# Substitutions in an antibody Fv modelled against the BAZ1A bromodomain

The target was the bromodomain of BAZ1A (UniProt Q9NRL2).

Target sequence: GGVHELSAFEQLVVELVRHDDSWPFLKLVSKIQVPDYYDIIKKPIALNIIREKVNKCEYKLASEFIDDIELMFSNCFEYNPRNTSEAKAGTRLQAFFHIQAQKL

Starting Fv, numbered sequentially along each chain: VH: QVQLQESGPGLVKPSQTLSLTCTVSGGSIDSGYSWHWIRQHPGKGLEWIGSIYYSGRTDYNPSLKSLVTISADTSKNQFSLKLSSVTAADTAVYYCARGPYTGDRYYMDVWGQGTTVTVSS VL: DIQMTQSPSSVSASVGDRVTITCKASQSISSYVAWYQQKPGKAPEPLIYSASYLYSGVPSRFSGSGSGTDFTLTISSLQPEDFATYYCQQANSFPLTFGQGTKLEIK

Structure prediction before any mutation:
Amino acid sequence: GGVHELSAFEQLVVELVRHDDSWPFLKLVSKIQVPDYYDIIKKPIALNIIREKVNKCEYKLASEFIDDIELMFSNCFEYNPRNTSEAKAGTRLQAFFHIQAQKL
Amino acid sequence: QVQLQESGPGLVKPSQTLSLTCTVSGGSIDSGYSWHWIRQHPGKGLEWIGSIYYSGRTDYNPSLKSLVTISADTSKNQFSLKLSSVTAADTAVYYCARGPYTGDRYYMDVWGQGTTVTVSS
Amino acid sequence: DIQMTQSPSSVSASVGDRVTITCKASQSISSYVAWYQQKPGKAPEPLIYSASYLYSGVPSRFSGSGSGTDFTLTISSLQPEDFATYYCQQANSFPLTFGQGTKLEIK
């Protein structure tokens, strides 16, 4: 929970945003473009929201930060079948995240 | 750190329902993880029983599908296993575990310590 | 169901030895394999996910490799604390299945 830990969360979020496979996760899914999304996904979250929570110091433990990022991926896998571009991007970005999270 | 602890009776009579509970601490079951039950017979390998995800989705081993119910109680931060019509073949160490939810690709990154269940008259 | 077959069933080795355990899937599972270590009387503990990625805190002497159907777990320099049974697990499709285990005994 200190300043050093918050800087580490910020750095990790920046790495995720810069990754080529971040495109499905940058912001919340549009209800207009994907009308059934919020009927299926009960706890929506995206990288811009996670970054804002880091900036507002809303994460008290590293586990809370990790859990939000894992929720982001699990929403992708719940909504999107395995063979979709979104699910494939999620798989690759999640693998990258797991490597980066070891630094926390 | 997340920790998982199994609880329930260690002895169950044949034909009864085996009921086990896993208590989660240091994290929330209402999260992006899947929660699993796995058992291990004496001298045998591990057998996946089933999983639950917080949205209500359950997946069960087809070999047990009509006998197994997995449920969650988010207010108690617990998930549970019920296995009906048990026989001596259900004698095993029962583990709860979790891993990131991926729909169908699960790696168990945290395990409970296990609880021994004996089915005997 | 995807069957996971481990070899050998048991191995006896000395401290400092290089030990390799193999796991073969009955059909292609890409790289969706995990490895677990189980010490007597204890729960399994995760070692490796996605064929080759070590969990935090796992000693670097452990490594995993493979894709498709053939996977290996290697301990580069065996330590006394590595006495355990090792299991592979496929994560490609339900039902999740485990190998039968490889018991590693220290001479």

All structures and binding effects described here were computed rather than measured and, however plausible, remain predictions.

## 1. Heavy G103S and R105Q

The interaction between the target and the heavy G103S/R105Q mutant was predicted to benefit. Heavy G103 had only grazed target F77, whereas serine packed against it and hydrogen-bonded to target T91. Heavy R105 had bonded to that threonine but lay against target R82, another positive residue; glutamine made no lasting contact. Better packing, relief of repulsion or both may have contributed. This mutant became the parent.

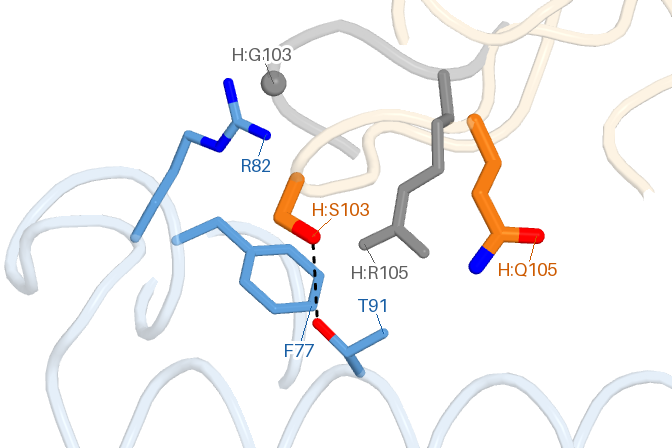
Heavy G103S and R105Q (old side chains gray, new orange) with target F77, R82 and T91 (blue), the old binder superimposed on the new pose. In every panel, a dashed line is a polar contact in that particular model; a bond that most other predictions lack is treated as absent in the text.

## 2. Heavy R57H and T102L

Predicted binding after heavy R57H and T102L was greatly reduced. Heavy R57 had made only marginal contact with target E78, as had heavy T102 with target F77 and Q94. The mutant could not be placed reliably, so its contacts offered no explanation. The parent was retained.

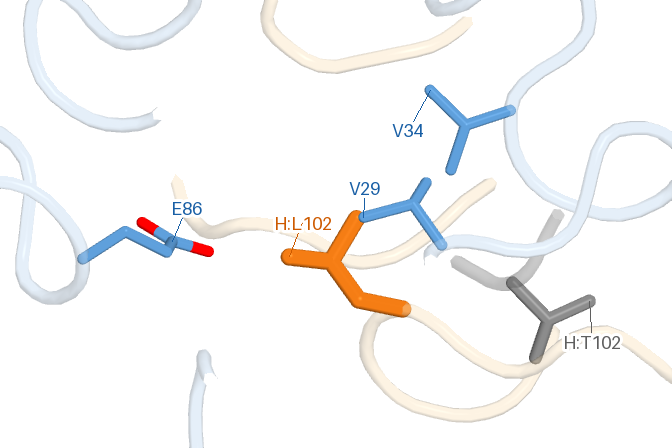
Heavy T102L with target V29, V34 and E86, the old binder superimposed on the new pose.

## 3. Heavy D30W and P100T

Computed affinity following heavy D30W and P100T turned out far lower. In the parent, heavy D30 formed a salt bridge with target K43, and heavy P100 rested against target H98. Removing the charge or the proline's constraint on CDR-H3 could have been costly, but the mutant's binding geometry was too uncertain to tell. Neither substitution was kept.

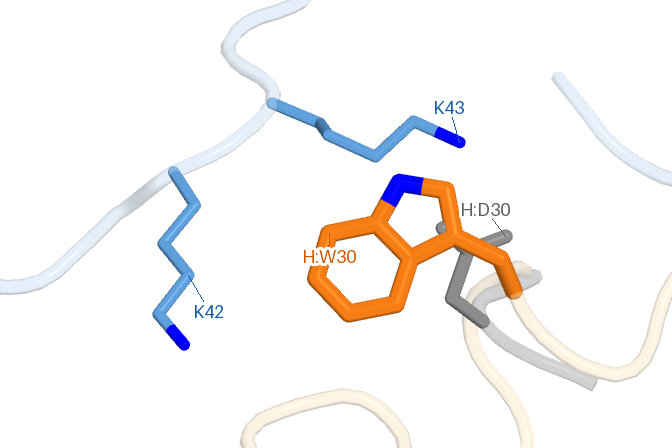
Heavy D30W with target K42 and K43.

## 4. Heavy D104E and Q105H

Together, heavy D104E and Q105H were predicted to help binding. The longer glutamate packed against target R82, which aspartate had only brushed, and histidine lightly touched target T91 where glutamine had lacked a partner. Heavy Y101 also gained packing against target E78. The gain may have reflected a closer fit of CDR-H3, and this mutant became the parent.

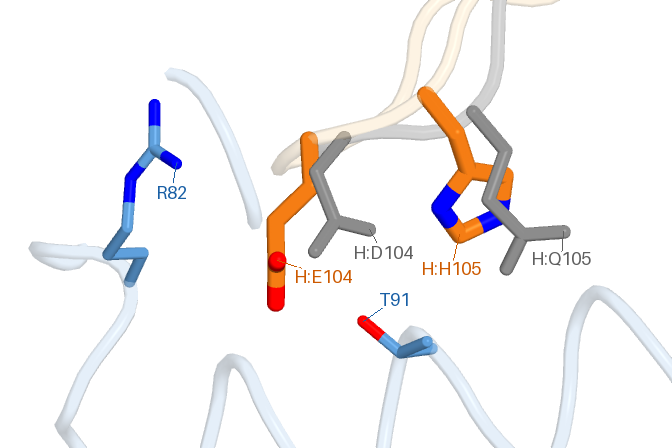
Heavy D104E and Q105H with target R82 and T91.

## 5. Heavy Y53H, Y54H and E104D

Introduced into the parent, heavy Y53H, Y54H and E104D did not appreciably alter modelled binding. Heavy H53 gained a hydrogen bond to target S74, and heavy D104 a salt bridge to target R82. However, heavy H54 gave up the tyrosine's packing and hydrogen bonds across target L71, S74, N75 and E78, while heavy S55 and R57 lost their bonds to that glutamate. Gains and losses may have cancelled, and the parent stood.

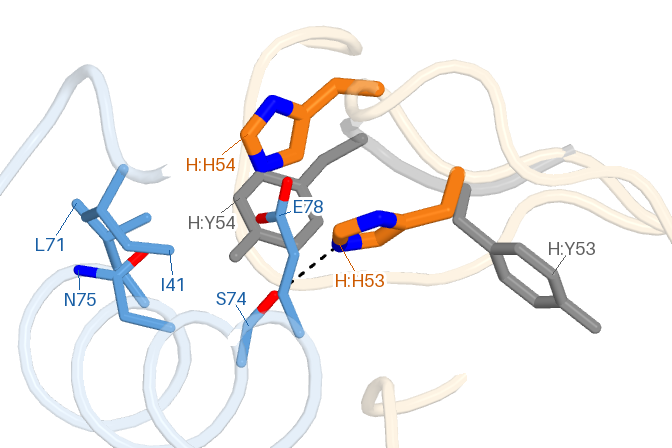
Heavy Y53H and Y54H with target I41, L71, S74, N75 and E78.

## 6. Heavy Y101Q

In the heavy Y101Q mutant, the predicted interaction was essentially preserved. Glutamine lost the ring's packing against target E78 but kept the hydrogen bond to it, the packing against target S74 and the backbone bond to target Q94. The ring therefore appeared dispensable, although the parent's tyrosine was retained.

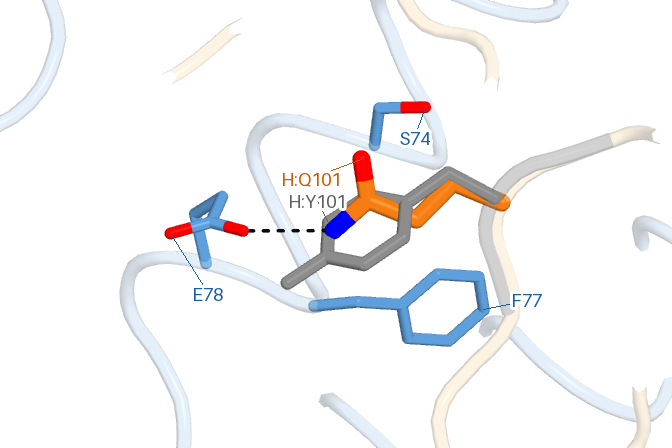
Heavy Y101Q with target S74, F77 and E78.

## 7. Heavy E104D and light Y32W

With heavy E104D and light Y32W, the modelled interaction was largely unaffected. Aspartate traded packing against target R82 for a salt bridge, and heavy Y101 lost its packing against target E78, perhaps an even exchange. Neither aromatic residue at light position 32 engaged the target consistently. The parent was kept.

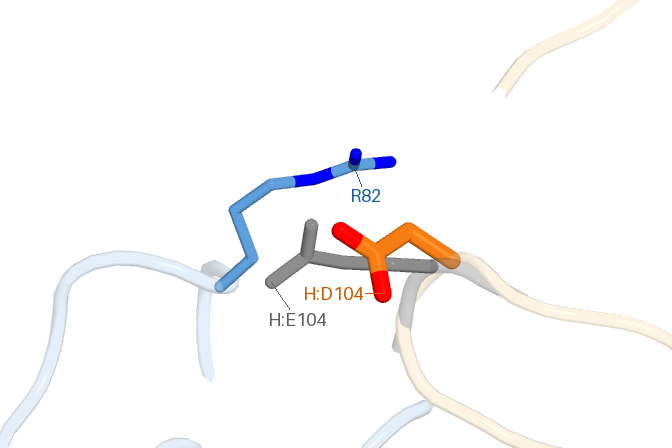
Heavy E104D with target R82.

## 8. Heavy E104D and H105Y

Predicted binding after heavy E104D and H105Y was reduced. Aspartate retained only a glancing contact with target R82, and tyrosine skimmed target T91, Q94, A95 and H98 without settling against them. The salt bridge between heavy R57 and target E78 also disappeared. The larger ring apparently offered little to offset these losses, and the mutant was discarded.

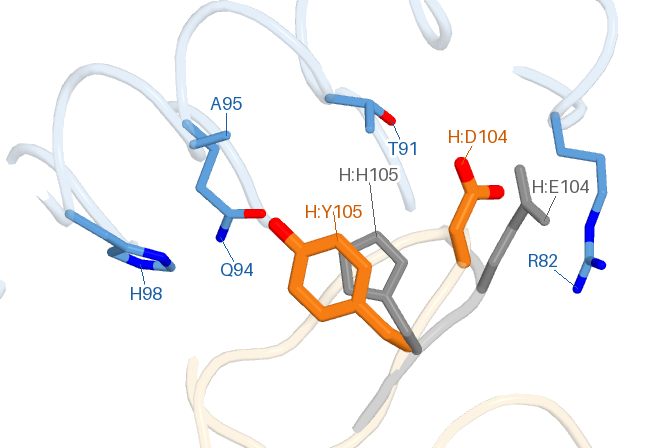
Heavy E104D and H105Y with target R82, T91, Q94, A95 and H98.

## 9. Heavy S31H and E104D

Computed affinity following heavy S31H and E104D turned out far higher. Serine had scarcely reached target D67, whereas histidine packed against target D67 and L71 and hydrogen-bonded to target D68. Aspartate kept the packing against target R82 and added a salt bridge. A backbone bond to target S74 passed from heavy G32 to Y33, and heavy S103 lost its bond to target T91.

An imidazole ring plausibly suited this acidic patch and its adjacent leucine, and earlier mutants containing heavy E104D had shown no gain. Neither substitution was tested alone, however, and both passed into the new parent.

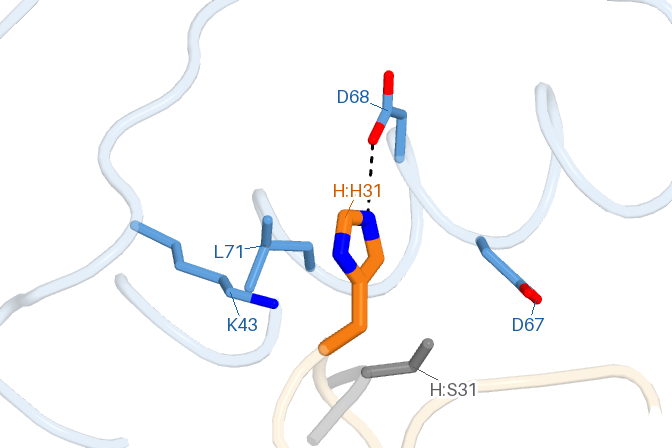
Heavy S31H with target K43, D67, D68 and L71.

## 10. Heavy H31Y, S34T and H105N

Heavy H31Y, S34T and H105N together were predicted to hurt binding slightly. Tyrosine reproduced the contacts of heavy H31, while heavy T34 and N105 had no stable target partner. The salt bridge from heavy D104 to target R82 and the packing of light Y49 against target H98 were lost, perhaps partly offset by new bonds from heavy S103 to target R82 and T91. The parent remained.

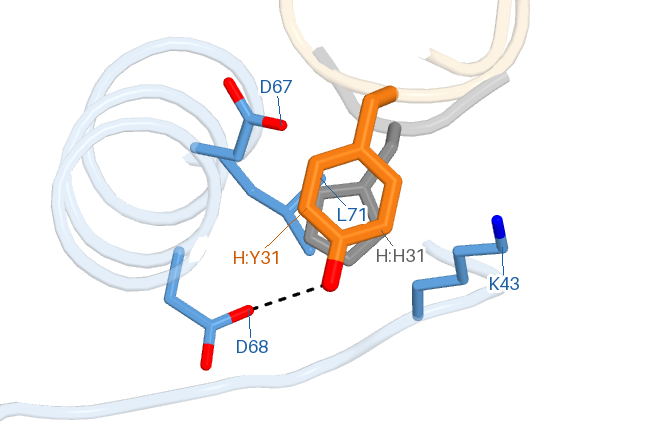
Heavy H31Y with target K43, D67, D68 and L71.

## 11. Heavy H31Y and S103T

Swapped into the parent, heavy H31Y and S103T severely impaired modelled binding. Tyrosine extended its packing to target K43 and D68, and threonine lay against target F77 where serine had met target R82. Heavy Y54 and Y101 lost packing against target E78 and F77, respectively. The branched threonine may have disturbed its neighbours, but its effect was not isolated. Both substitutions were dropped.

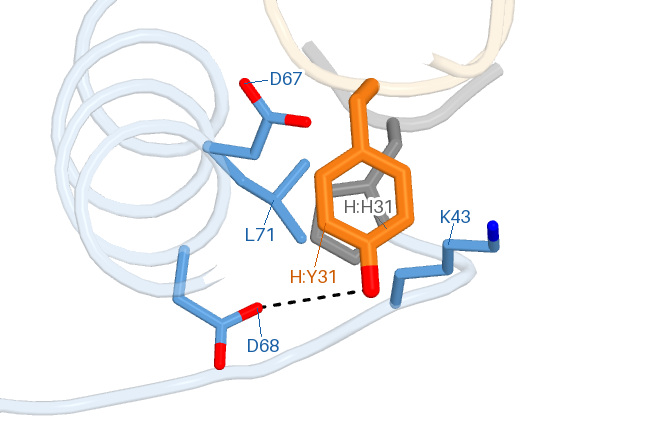
Heavy H31Y shown with target K43, D67, D68 and L71.

## 12. Heavy H31Y

In the heavy H31Y single mutant, the predicted interaction was weakened. Like histidine, tyrosine packed against target D67 and L71 and bonded to target D68, so local contacts did not explain the difference. The larger ring may have shifted the interface, since the backbone bond to target S74 returned from heavy Y33 to G32 and heavy Y101 lost packing against target F77 and E78. Histidine was retained.

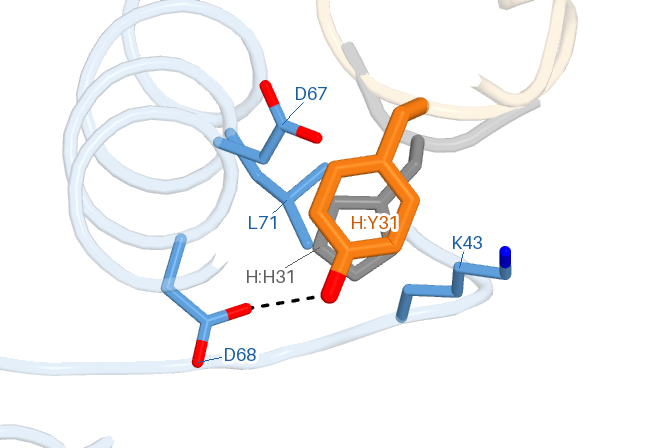
Target K43, D67, D68 and L71 with heavy H31Y.

## 13. Heavy H31Y, S34T and D59S

The interaction between the target and the heavy H31Y/S34T/D59S mutant was predicted to suffer. Heavy positions 34 and 59 made no persistent target contact before or after. Tyrosine added packing against target K43 and D68, which apparently did not compensate for losing the heavy Y33 backbone bond to target S74 and the heavy D104 salt bridge. The parent was kept.

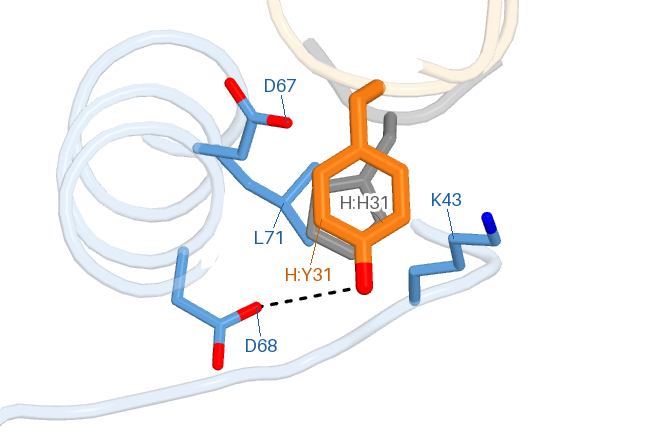
Heavy H31Y alongside target K43, D67, D68 and L71.

## 14. Heavy H31Y and S34T with light S31Y

Predicted binding after heavy H31Y, heavy S34T and light S31Y was reduced. Neither heavy T34 nor light Y31 engaged the target steadily, much like the serines they replaced. Heavy Y31 again packed more broadly than histidine while the same backbone bond and salt bridge were lost, suggesting that its bulk carried a cost elsewhere. None of these substitutions was adopted.

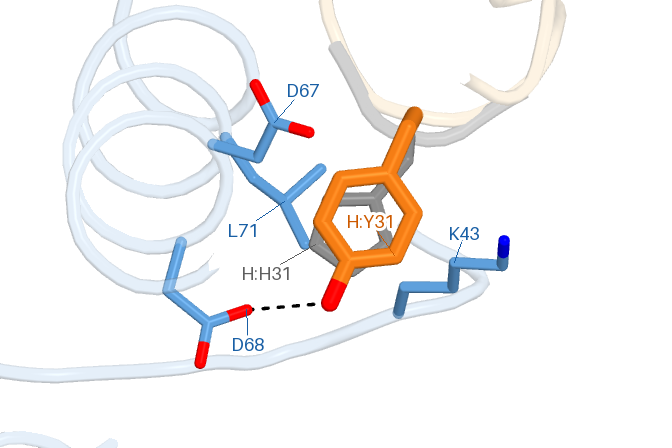
Close-up of heavy H31Y with target K43, D67, D68 and L71.

## The final design and the target's preferences

Mutant 9 was the best design overall, with a confidently modelled interface and far better predicted binding than the starting Fv. It carried heavy S31H, G103S and R105H, heavy position 104 having returned to aspartate.

Final sequence: VH: QVQLQESGPGLVKPSQTLSLTCTVSGGSIDHGYSWHWIRQHPGKGLEWIGSIYYSGRTDYNPSLKSLVTISADTSKNQFSLKLSSVTAADTAVYYCARGPYTSDHYYMDVWGQGTTVTVSS VL: DIQMTQSPSSVSASVGDRVTITCKASQSISSYVAWYQQKPGKAPEPLIYSASYLYSGVPSRFSGSGSGTDFTLTISSLQPEDFATYYCQQANSFPLTFGQGTKLEIK

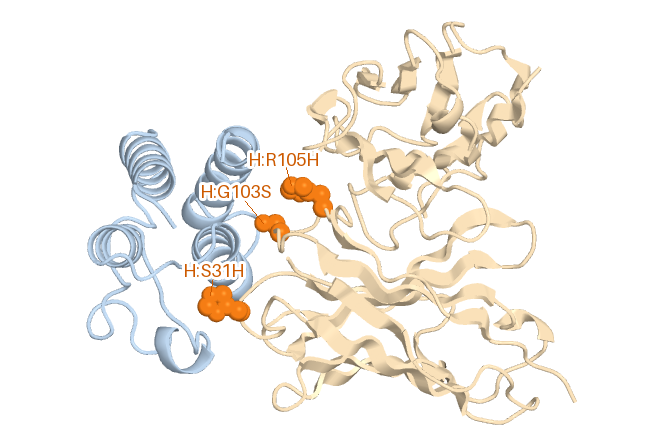
The final complex, with the target pale blue, the binder pale orange and side chains differing from the start as orange spheres.

The predictions favored an interface carried mainly by the heavy chain, with charges matched to the target: heavy D30 opposite target K43, heavy R57 opposite target E78, and an acidic residue at heavy 104 opposite target R82. They preferred histidine at heavy 31, against target D67, D68 and L71, and a small serine at heavy 103 combined with histidine at heavy 105. Heavy Y33, Y54, S55 and Y101 supplied packing and hydrogen bonds along the target helix from D67 to E78, although glutamine served about equally at heavy 101. Light Y49, Y53 and L54 met target H98, I99 and Q102 but were never varied.

The predictions disfavored tyrosine in place of heavy H31, even where it touched more of the target. Heavy R57H with T102L, D30W with P100T, H31Y with S103T, and E104D with H105Y were also unfavorable, though only as pairs. More tentatively, the models argued against a positive side chain at heavy 105, beside target R82.